Stepwise changes to a minibinder against endonuclease YncB

The surface that the binder covered on YncB, a thermonuclease-family endonuclease from Acinetobacter, ran from a group of strands across loops rich in charged residues to a stretch of helix. The starting design, a 71-residue minibinder, laid its first helix along this surface. Every structure and every effect on binding described here was predicted by computation, not measured.

Target sequence: MVIHHYQVLDGDTIASTDLAGKMIRIRLTGIDAPENDQPMGTKSHKRLEQCLAGKPLLINWSITDKYDRLLAKVISGKQDCNLAQVQNGYAWHYKYFENDQPLIDRKNYSQAESSARTKKLGLWKSECPTPPWDWRHKRIITCSK

Starting binder: MEKFDYEEFKSVADNLMFAKFMARLLKKLMENGGGSKEVRRLYKYFYKQYKKYKKLYKKEKKLYKKEKKER

A model of the two together, with the target as the first chain:
Amino acid sequence: MVIHHYQVLDGDTIASTDLAGKMIRIRLTGIDAPENDQPMGTKSHKRLEQCLAGKPLLINWSITDKYDRLLAKVISGKQDCNLAQVQNGYAWHYKYFENDQPLIDRKNYSQAESSARTKKLGLWKSECPTPPWDWRHKRIITCSK
Amino acid sequence: MEKFDYEEFKSVADNLMFAKFMARLLKKLMENGGGSKEVRRLYKYFYKQYKKYKKLYKKEKKLYKKEKKER
Repeated sequence: MVIHHYQVLDGDTIASTDLAGKMIRIRLTGIDAPENDQPMGTKSHKRLEQCLAGKPLLINWSITDKYDRLLAKVISGKQDCNLAQVQNGYAWHYKYFENDQPLIDRKNYSQAESSARTKKLGLWKSECPTPPWDWRHKRIITCSK
Repeated sequence: MEKFDYEEFKSVADNLMFAKFMARLLKKLMENGGGSKEVRRLYKYFYKQYKKYKKLYKKEKKLYKKEKKER
């Protein structure tokens, strides 16, 4: 699916509209970015906008989640913007969506997160950044094993 | 059972943000001479949605602040 008009909602979510004007949410599969109200959330949001660059997007999706979001790889030009968010340290590789991510992408995204952590990029400038799944239930998490 | 649900908060925030974006876009089209009947209808729809989700967002934000106090 190709889309031309869209809005970035946060670092892993895009909105567009169908022909009837109904909102369609597109969730960048395989990643989880800080929420807009979370530390680094605004930077992750802006980084996704920069990756998309206002270009037409190739939306590669097969399933929806329980919130009716399209679980997709989002490509702008030749760039995988899901991978770019992880690679530059603006999202976690989200390992718990195994059914909707090909094995090659799981490997590439895992390697991209490890590289970003080692290079201390973005999120990884902090020793123990709170992941979004903990943020949604707790505001702060302590570093633990 | 009126526990704060972050996913509901996020859903309301997403809808507010998108309705605001669409209303702004359509208003700009109308100001630039692109105001067909359909564009005006969609503008009214998204402006109504914007006002609806703005109220819901204020409600969800109060629940969020209450949750923070009780923790």

Each step changed the current lead, meaning the best design up to that point. Residues belong to the binder unless identified as the target's.

Step 1 changed Glu7 to Asp and Phe18 to Ile. Were these adopted, the prediction ran, the target would be held far more weakly. Glu7 had formed a salt bridge with target Arg136, while Phe18 had covered the target's strand residues Ala15, Ser16, Thr17 and Met23. The variant could not be placed reliably, perhaps because both smaller side chains fell short of their partners.

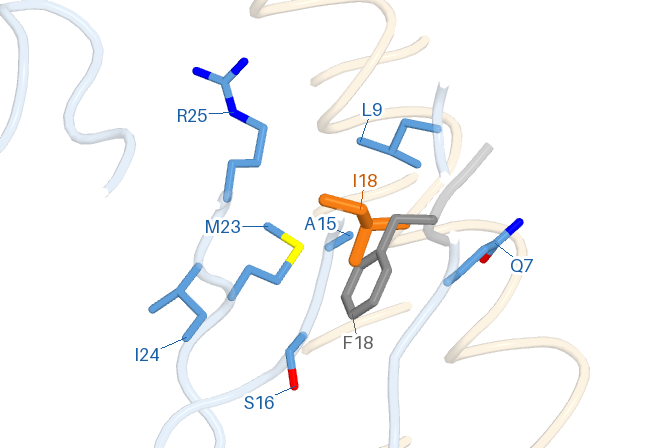
Phe18 to Ile near target Ala15, Ser16 and Met23, with the old side chain gray, the new one orange and target residues blue. Each close-up shows one of several predicted models, with close polar atoms joined by dashes; some don't hold up in repeat predictions, and the text doesn't count them.

Step 2 changed Phe9 to Ala and Asp14 to Arg, which seemed to leave predicted affinity far lower. Phe9 had made no lasting contact, but Asp14 had paired with target Arg25. No dependable binding arrangement emerged, and repulsion between the two arginines was a plausible cause.

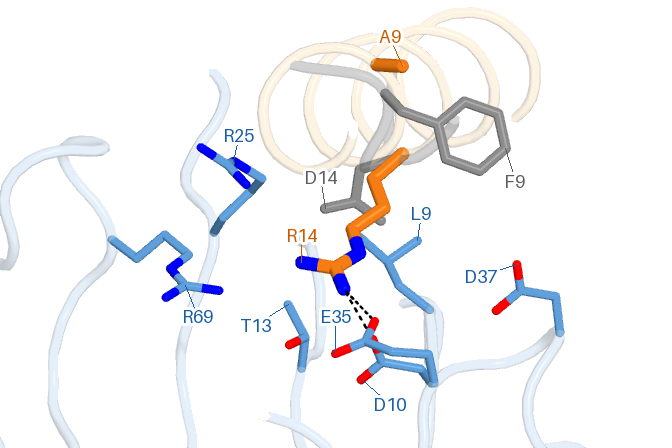
Asp14 to Arg and Phe9 to Ala, with target Leu9, Asp10 and Arg25.

Step 3 changed Phe21 to Trp and Glu67 to Tyr. Judged against the current lead, the modelled hold was firmer. Phe21 had rested on target Gln7, and the larger indole also reached target Tyr6. On the second helix, Tyr67 replaced an unengaged residue, hydrogen bonding to the backbone of target Arg136 and lying against target Lys138. The backbones of binder residues 67 and 70 also bonded to that lysine. Either change could have supplied the gain, and both were carried forward.

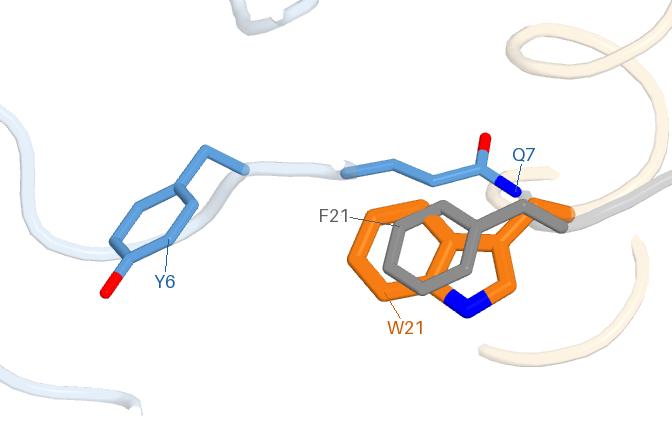
Phe21 to Trp beside target Tyr6 and Gln7.

Step 4 changed Asp14 to Glu and Tyr67 to Gln. If adopted, they were expected to weaken binding, so the lead stood. Glu14 kept the salt bridge to target Arg25 but no longer nestled against it, and came near the like charge of target Asp10. Gln67 gave up the tyrosine's contacts, and hydrogen bonds from Tyr64 and Glu70 disappeared too.

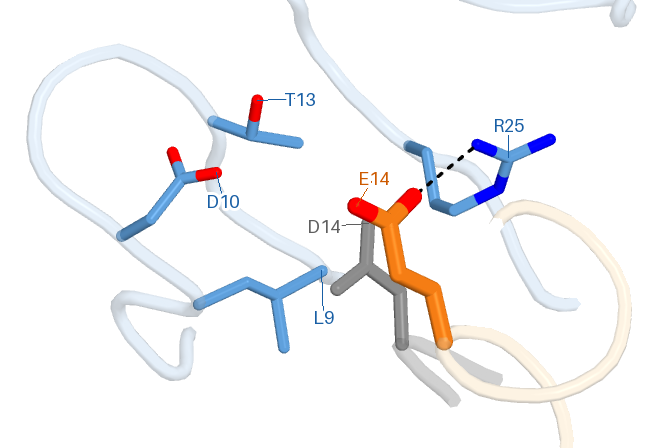
Asp14 to Glu among target Leu9, Asp10 and Arg25.

Step 5 changed only Trp21 to Ile, and computed affinity appeared far lower. The model found no trustworthy placement. A short, branched side chain probably could not replace a broad ring over target Tyr6 and Gln7.

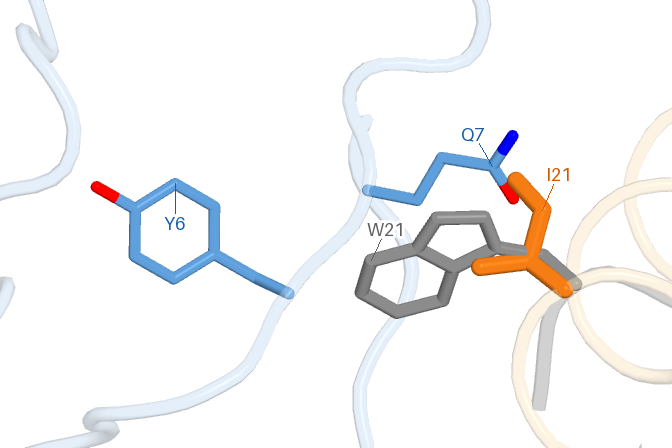
Trp21 to Ile, overlaid on the earlier design's pose, with target Tyr6 and Gln7.

Step 6 changed Phe46 to Tyr in the second helix. Compared with the current lead, the predicted grip was firmer. Phe46 had leaned on target Thr17 and Met23, whereas Tyr46 lay against target Gly21 and hydrogen bonded to the backbone of target Gly21 and Met23. The added hydroxyl apparently suited these accessible backbone groups. Met22 and Leu42 also gained contacts, and Tyr46 was kept.

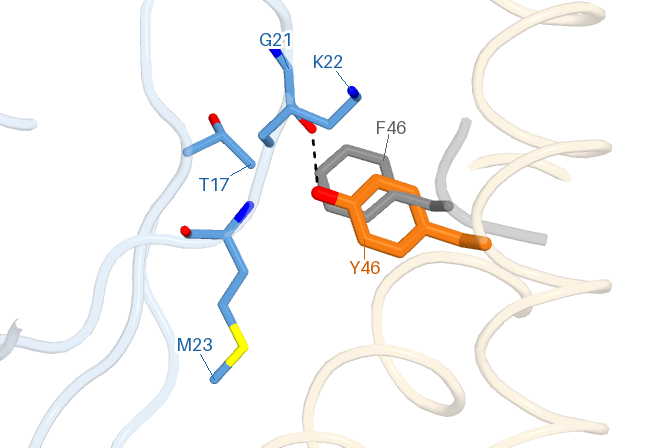
Phe46 to Tyr with target Thr17, Gly21 and Met23.

Step 7 changed Tyr6 to Phe, Phe18 to Leu and Trp21 to Gly. With these in place, the target was predicted to be held far more weakly. The changes removed the hydroxyl suited to bonding with target Asp37 and both rings that had covered the strand region. No reliable complex was obtained, and the share of each change remained unknown.

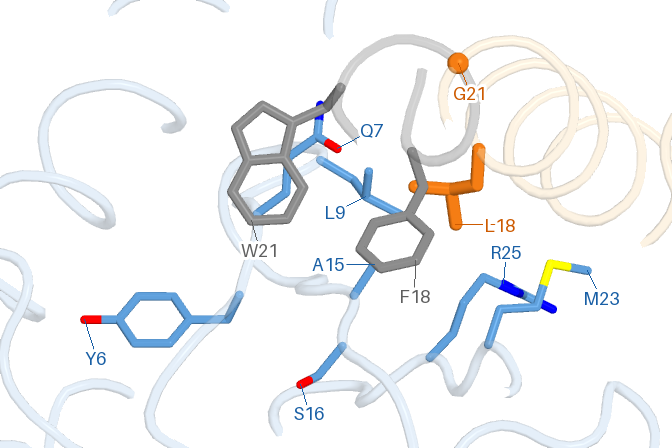
Phe18 to Leu and Trp21 to Gly, with target Tyr6, Gln7, Ala15 and Met23.

Step 8 changed Met17 to Arg, Met22 to Glu and Arg24 to Gly, which seemed to leave modelled affinity higher. Met17 had touched target Gln7 and Leu9; Arg17 stayed on the former and hydrogen bonded to the latter's backbone. Glu22 traded the methionine's contact with target Thr17 for a hydrogen bond to target His5. Position 24 stayed out of the interface, so the new polar bonds were the likelier explanation. All three changes entered the lead.

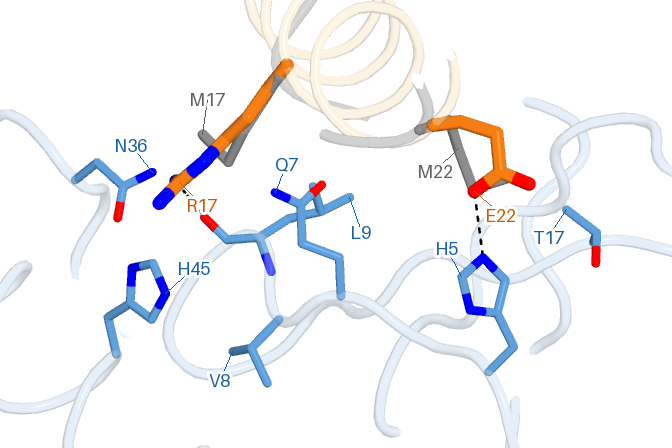
Met17 to Arg and Met22 to Glu, with target His5, Gln7, Leu9 and Thr17.

Step 9 changed Glu7 to Asp, Ser11 to Asp and Leu16 to Tyr. Beside the current lead, the computed hold was about the same. Asp11 turned a hydrogen bond with target Arg25 into a salt bridge, but the shorter Asp7 lost its bridges to target Arg69 and Arg136, and Lys10 lost those to target Asp12 and Glu35. Position 16 remained unengaged. Gains and losses may have cancelled, and nothing was kept. This tolerance of Asp7 suggested that Ile18 had been the larger problem in step 1.

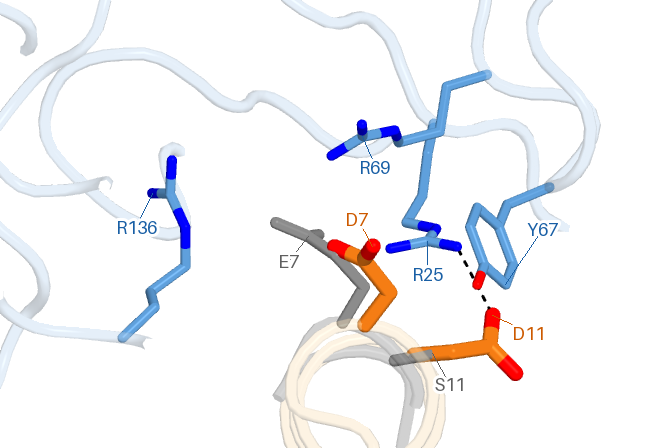
Glu7 to Asp and Ser11 to Asp, with target Arg25, Arg69 and Arg136.

Step 10 changed Tyr6 to Trp, Tyr67 to Phe and Glu70 to Ala. Were they adopted, the target was expected to be held about as tightly. Trp6 spread across target Asp37 and Trp135 and hydrogen bonded to target Glu35 in place of target Asp37. Phe67 and Ala70 both made backbone bonds to target Lys138, but the links from positions 67 and 7 to target Arg136 were lost. Broader packing perhaps offset those losses, and the lead was unchanged.

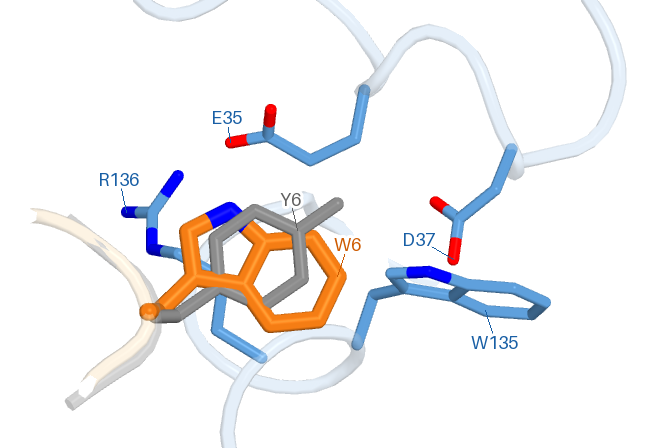
Tyr6 to Trp with target Glu35, Asp37, Trp135 and Arg136.

Step 11 changed Ser11 to Asp, Asp14 to Glu and Arg71 to Asn, and predicted affinity came out lower. Asp11 paired with target Arg25 and Asn71 settled against target Lys138, but Glu14 again approached target Asp10 and lost its packing against target Arg25. Glu7 and Lys10 also gave up some charge pairing. The variant was set aside.

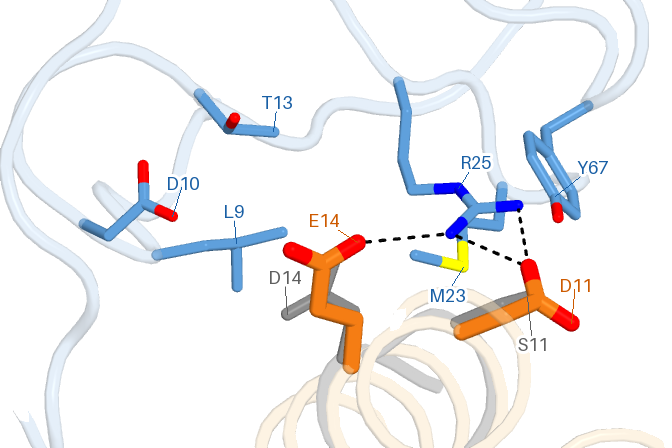
Asp14 to Glu and Ser11 to Asp, with target Asp10, Arg25 and Tyr67.

Step 12 changed Arg17 to Asn, Phe18 to Lys and Tyr46 to Phe. Judged against the current lead, the modelled hold was far looser. With no credible placement to inspect, the cause could only be inferred: a charge had replaced the ring on the target's strands, and the side chains that had bonded to target backbone from positions 17 and 46 were gone.

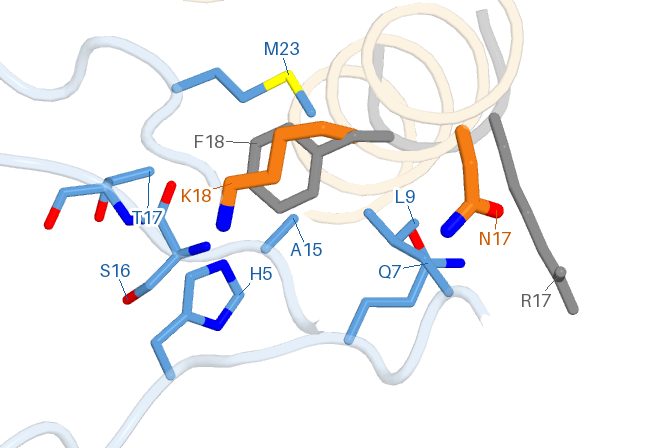
Phe18 to Lys and Arg17 to Asn, overlaid on the earlier design's pose, with target Gln7, Leu9, Ala15 and Met23.

Step 13 changed Asp5 to Asn and Lys10 to Glu. Adopting them was predicted to weaken the hold. Asp5 had only grazed target Tyr67, but Lys10 had formed salt bridges with target Asp10, Asp12 and Glu35. Glu10 lost these and brought its own negative charge to the acidic cluster, which probably explained the decline. Neither change was kept.

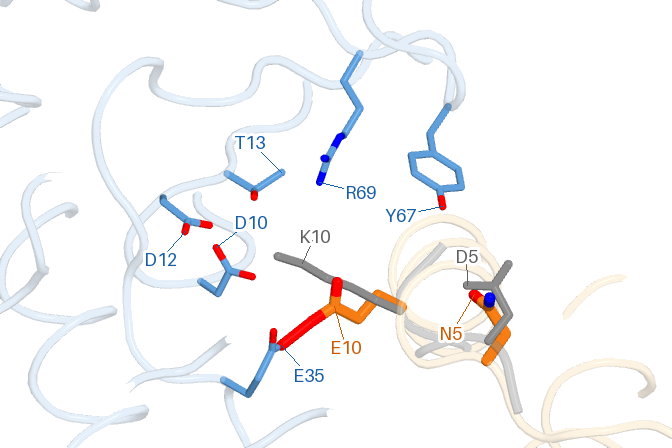
Lys10 to Glu and Asp5 to Asn, with target Asp10, Asp12, Glu35 and Tyr67.

Step 14 changed Ser11 to Asp, Leu63 to Met and Arg71 to Asn, which seemed to leave computed affinity about where it was. Asp11 again bridged to target Arg25, while the other positions made little or no contact. The lead stood. Since Asp11 and Asn71 were tolerated here, Glu14 became the main suspect in step 11.

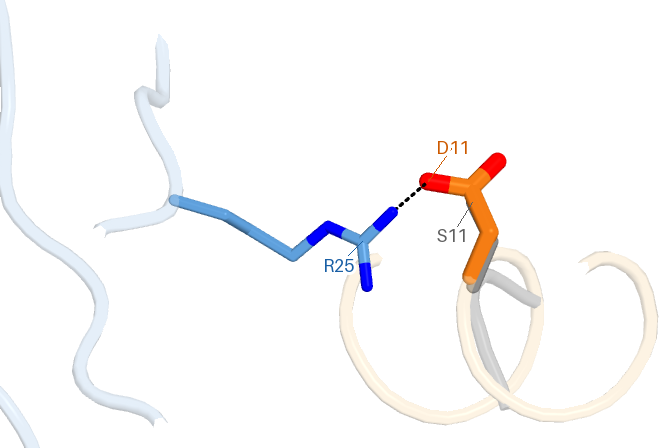
Ser11 to Asp beside target Arg25.

Step 15 changed Asp14 to Gln and Tyr45 to Lys. Relative to the current lead, the predicted grip was far looser. Gln14 lacked the charge that had paired with target Arg25, and Lys45 put a positive charge where a ring had rested on target Lys22. Either might explain why the variant found no convincing position.

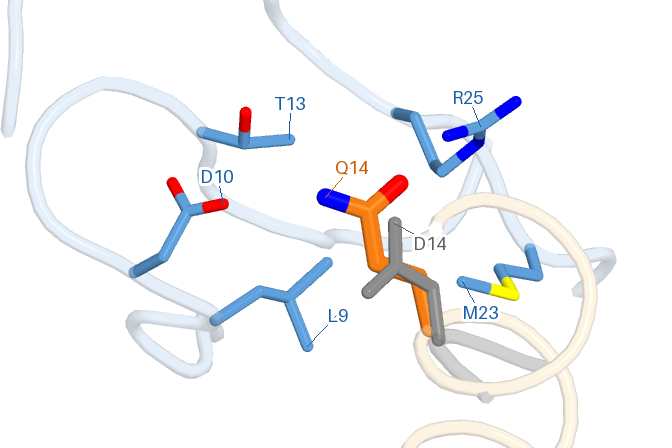
Asp14 to Gln, overlaid on the earlier design's pose, with target Leu9, Asp10 and Arg25.

Step 16 changed Asn15 to Lys, Leu25 to His and Leu42 to Arg. With these adopted, the target was expected to be held more tightly. Lys15 preserved contact with target Met23, and His25 lay against target His5, which the leucine had only brushed. Arg42 stayed on target Gly21 and added a hydrogen bond to the backbone of target Leu19. No change was tested alone, and all three were kept.

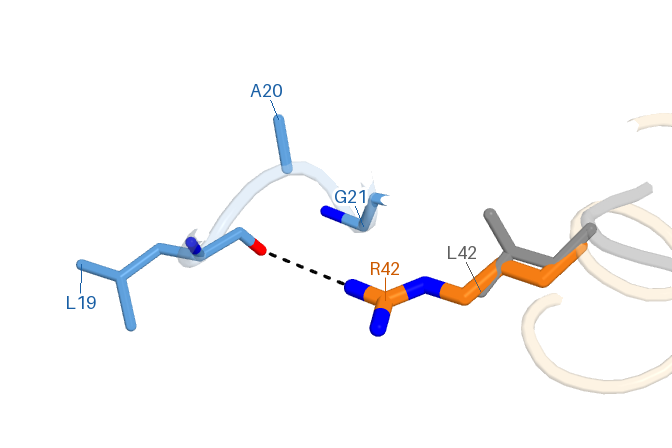
Leu42 to Arg with target Leu19, Ala20 and Gly21.

The design from step 16 was the best overall and was predicted to bind far better than the start. It carried Lys15, Arg17, Trp21, Glu22, Gly24, His25, Arg42, Tyr46 and Tyr67.

Final binder: MEKFDYEEFKSVADKLRFAKWEAGHLKKLMENGGGSKEVRRRYKYYYKQYKKYKKLYKKEKKLYKKYKKER

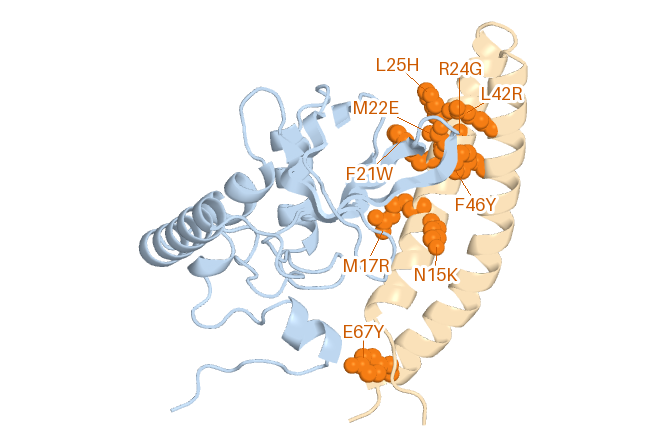
The final complex, with the target pale blue, the binder pale orange and side chains that differ from the start as orange spheres.

The predictions favored a first helix with aromatic rings at 18 and 21 over the target's strand region, and another ring at 6 near target Glu35 and Arg136. They also favored matched charges: Lys10 facing the acidic cluster and a short acid, Asp14, facing target Arg25. Around this core, improved designs hydrogen bonded to target backbone, most clearly through Tyr46 and, alongside other changes, through Arg17, Arg42 and Tyr67. Asp at 7 or 11, Trp at 6 and Phe at 67 were tolerated in combinations that brought no gain. The predictions argued against giving up the ring at 21 and, on the evidence of combined changes, against removing the ring at 18, placing an acid at 10, or lengthening, neutralizing or reversing the charge of the acid at 14.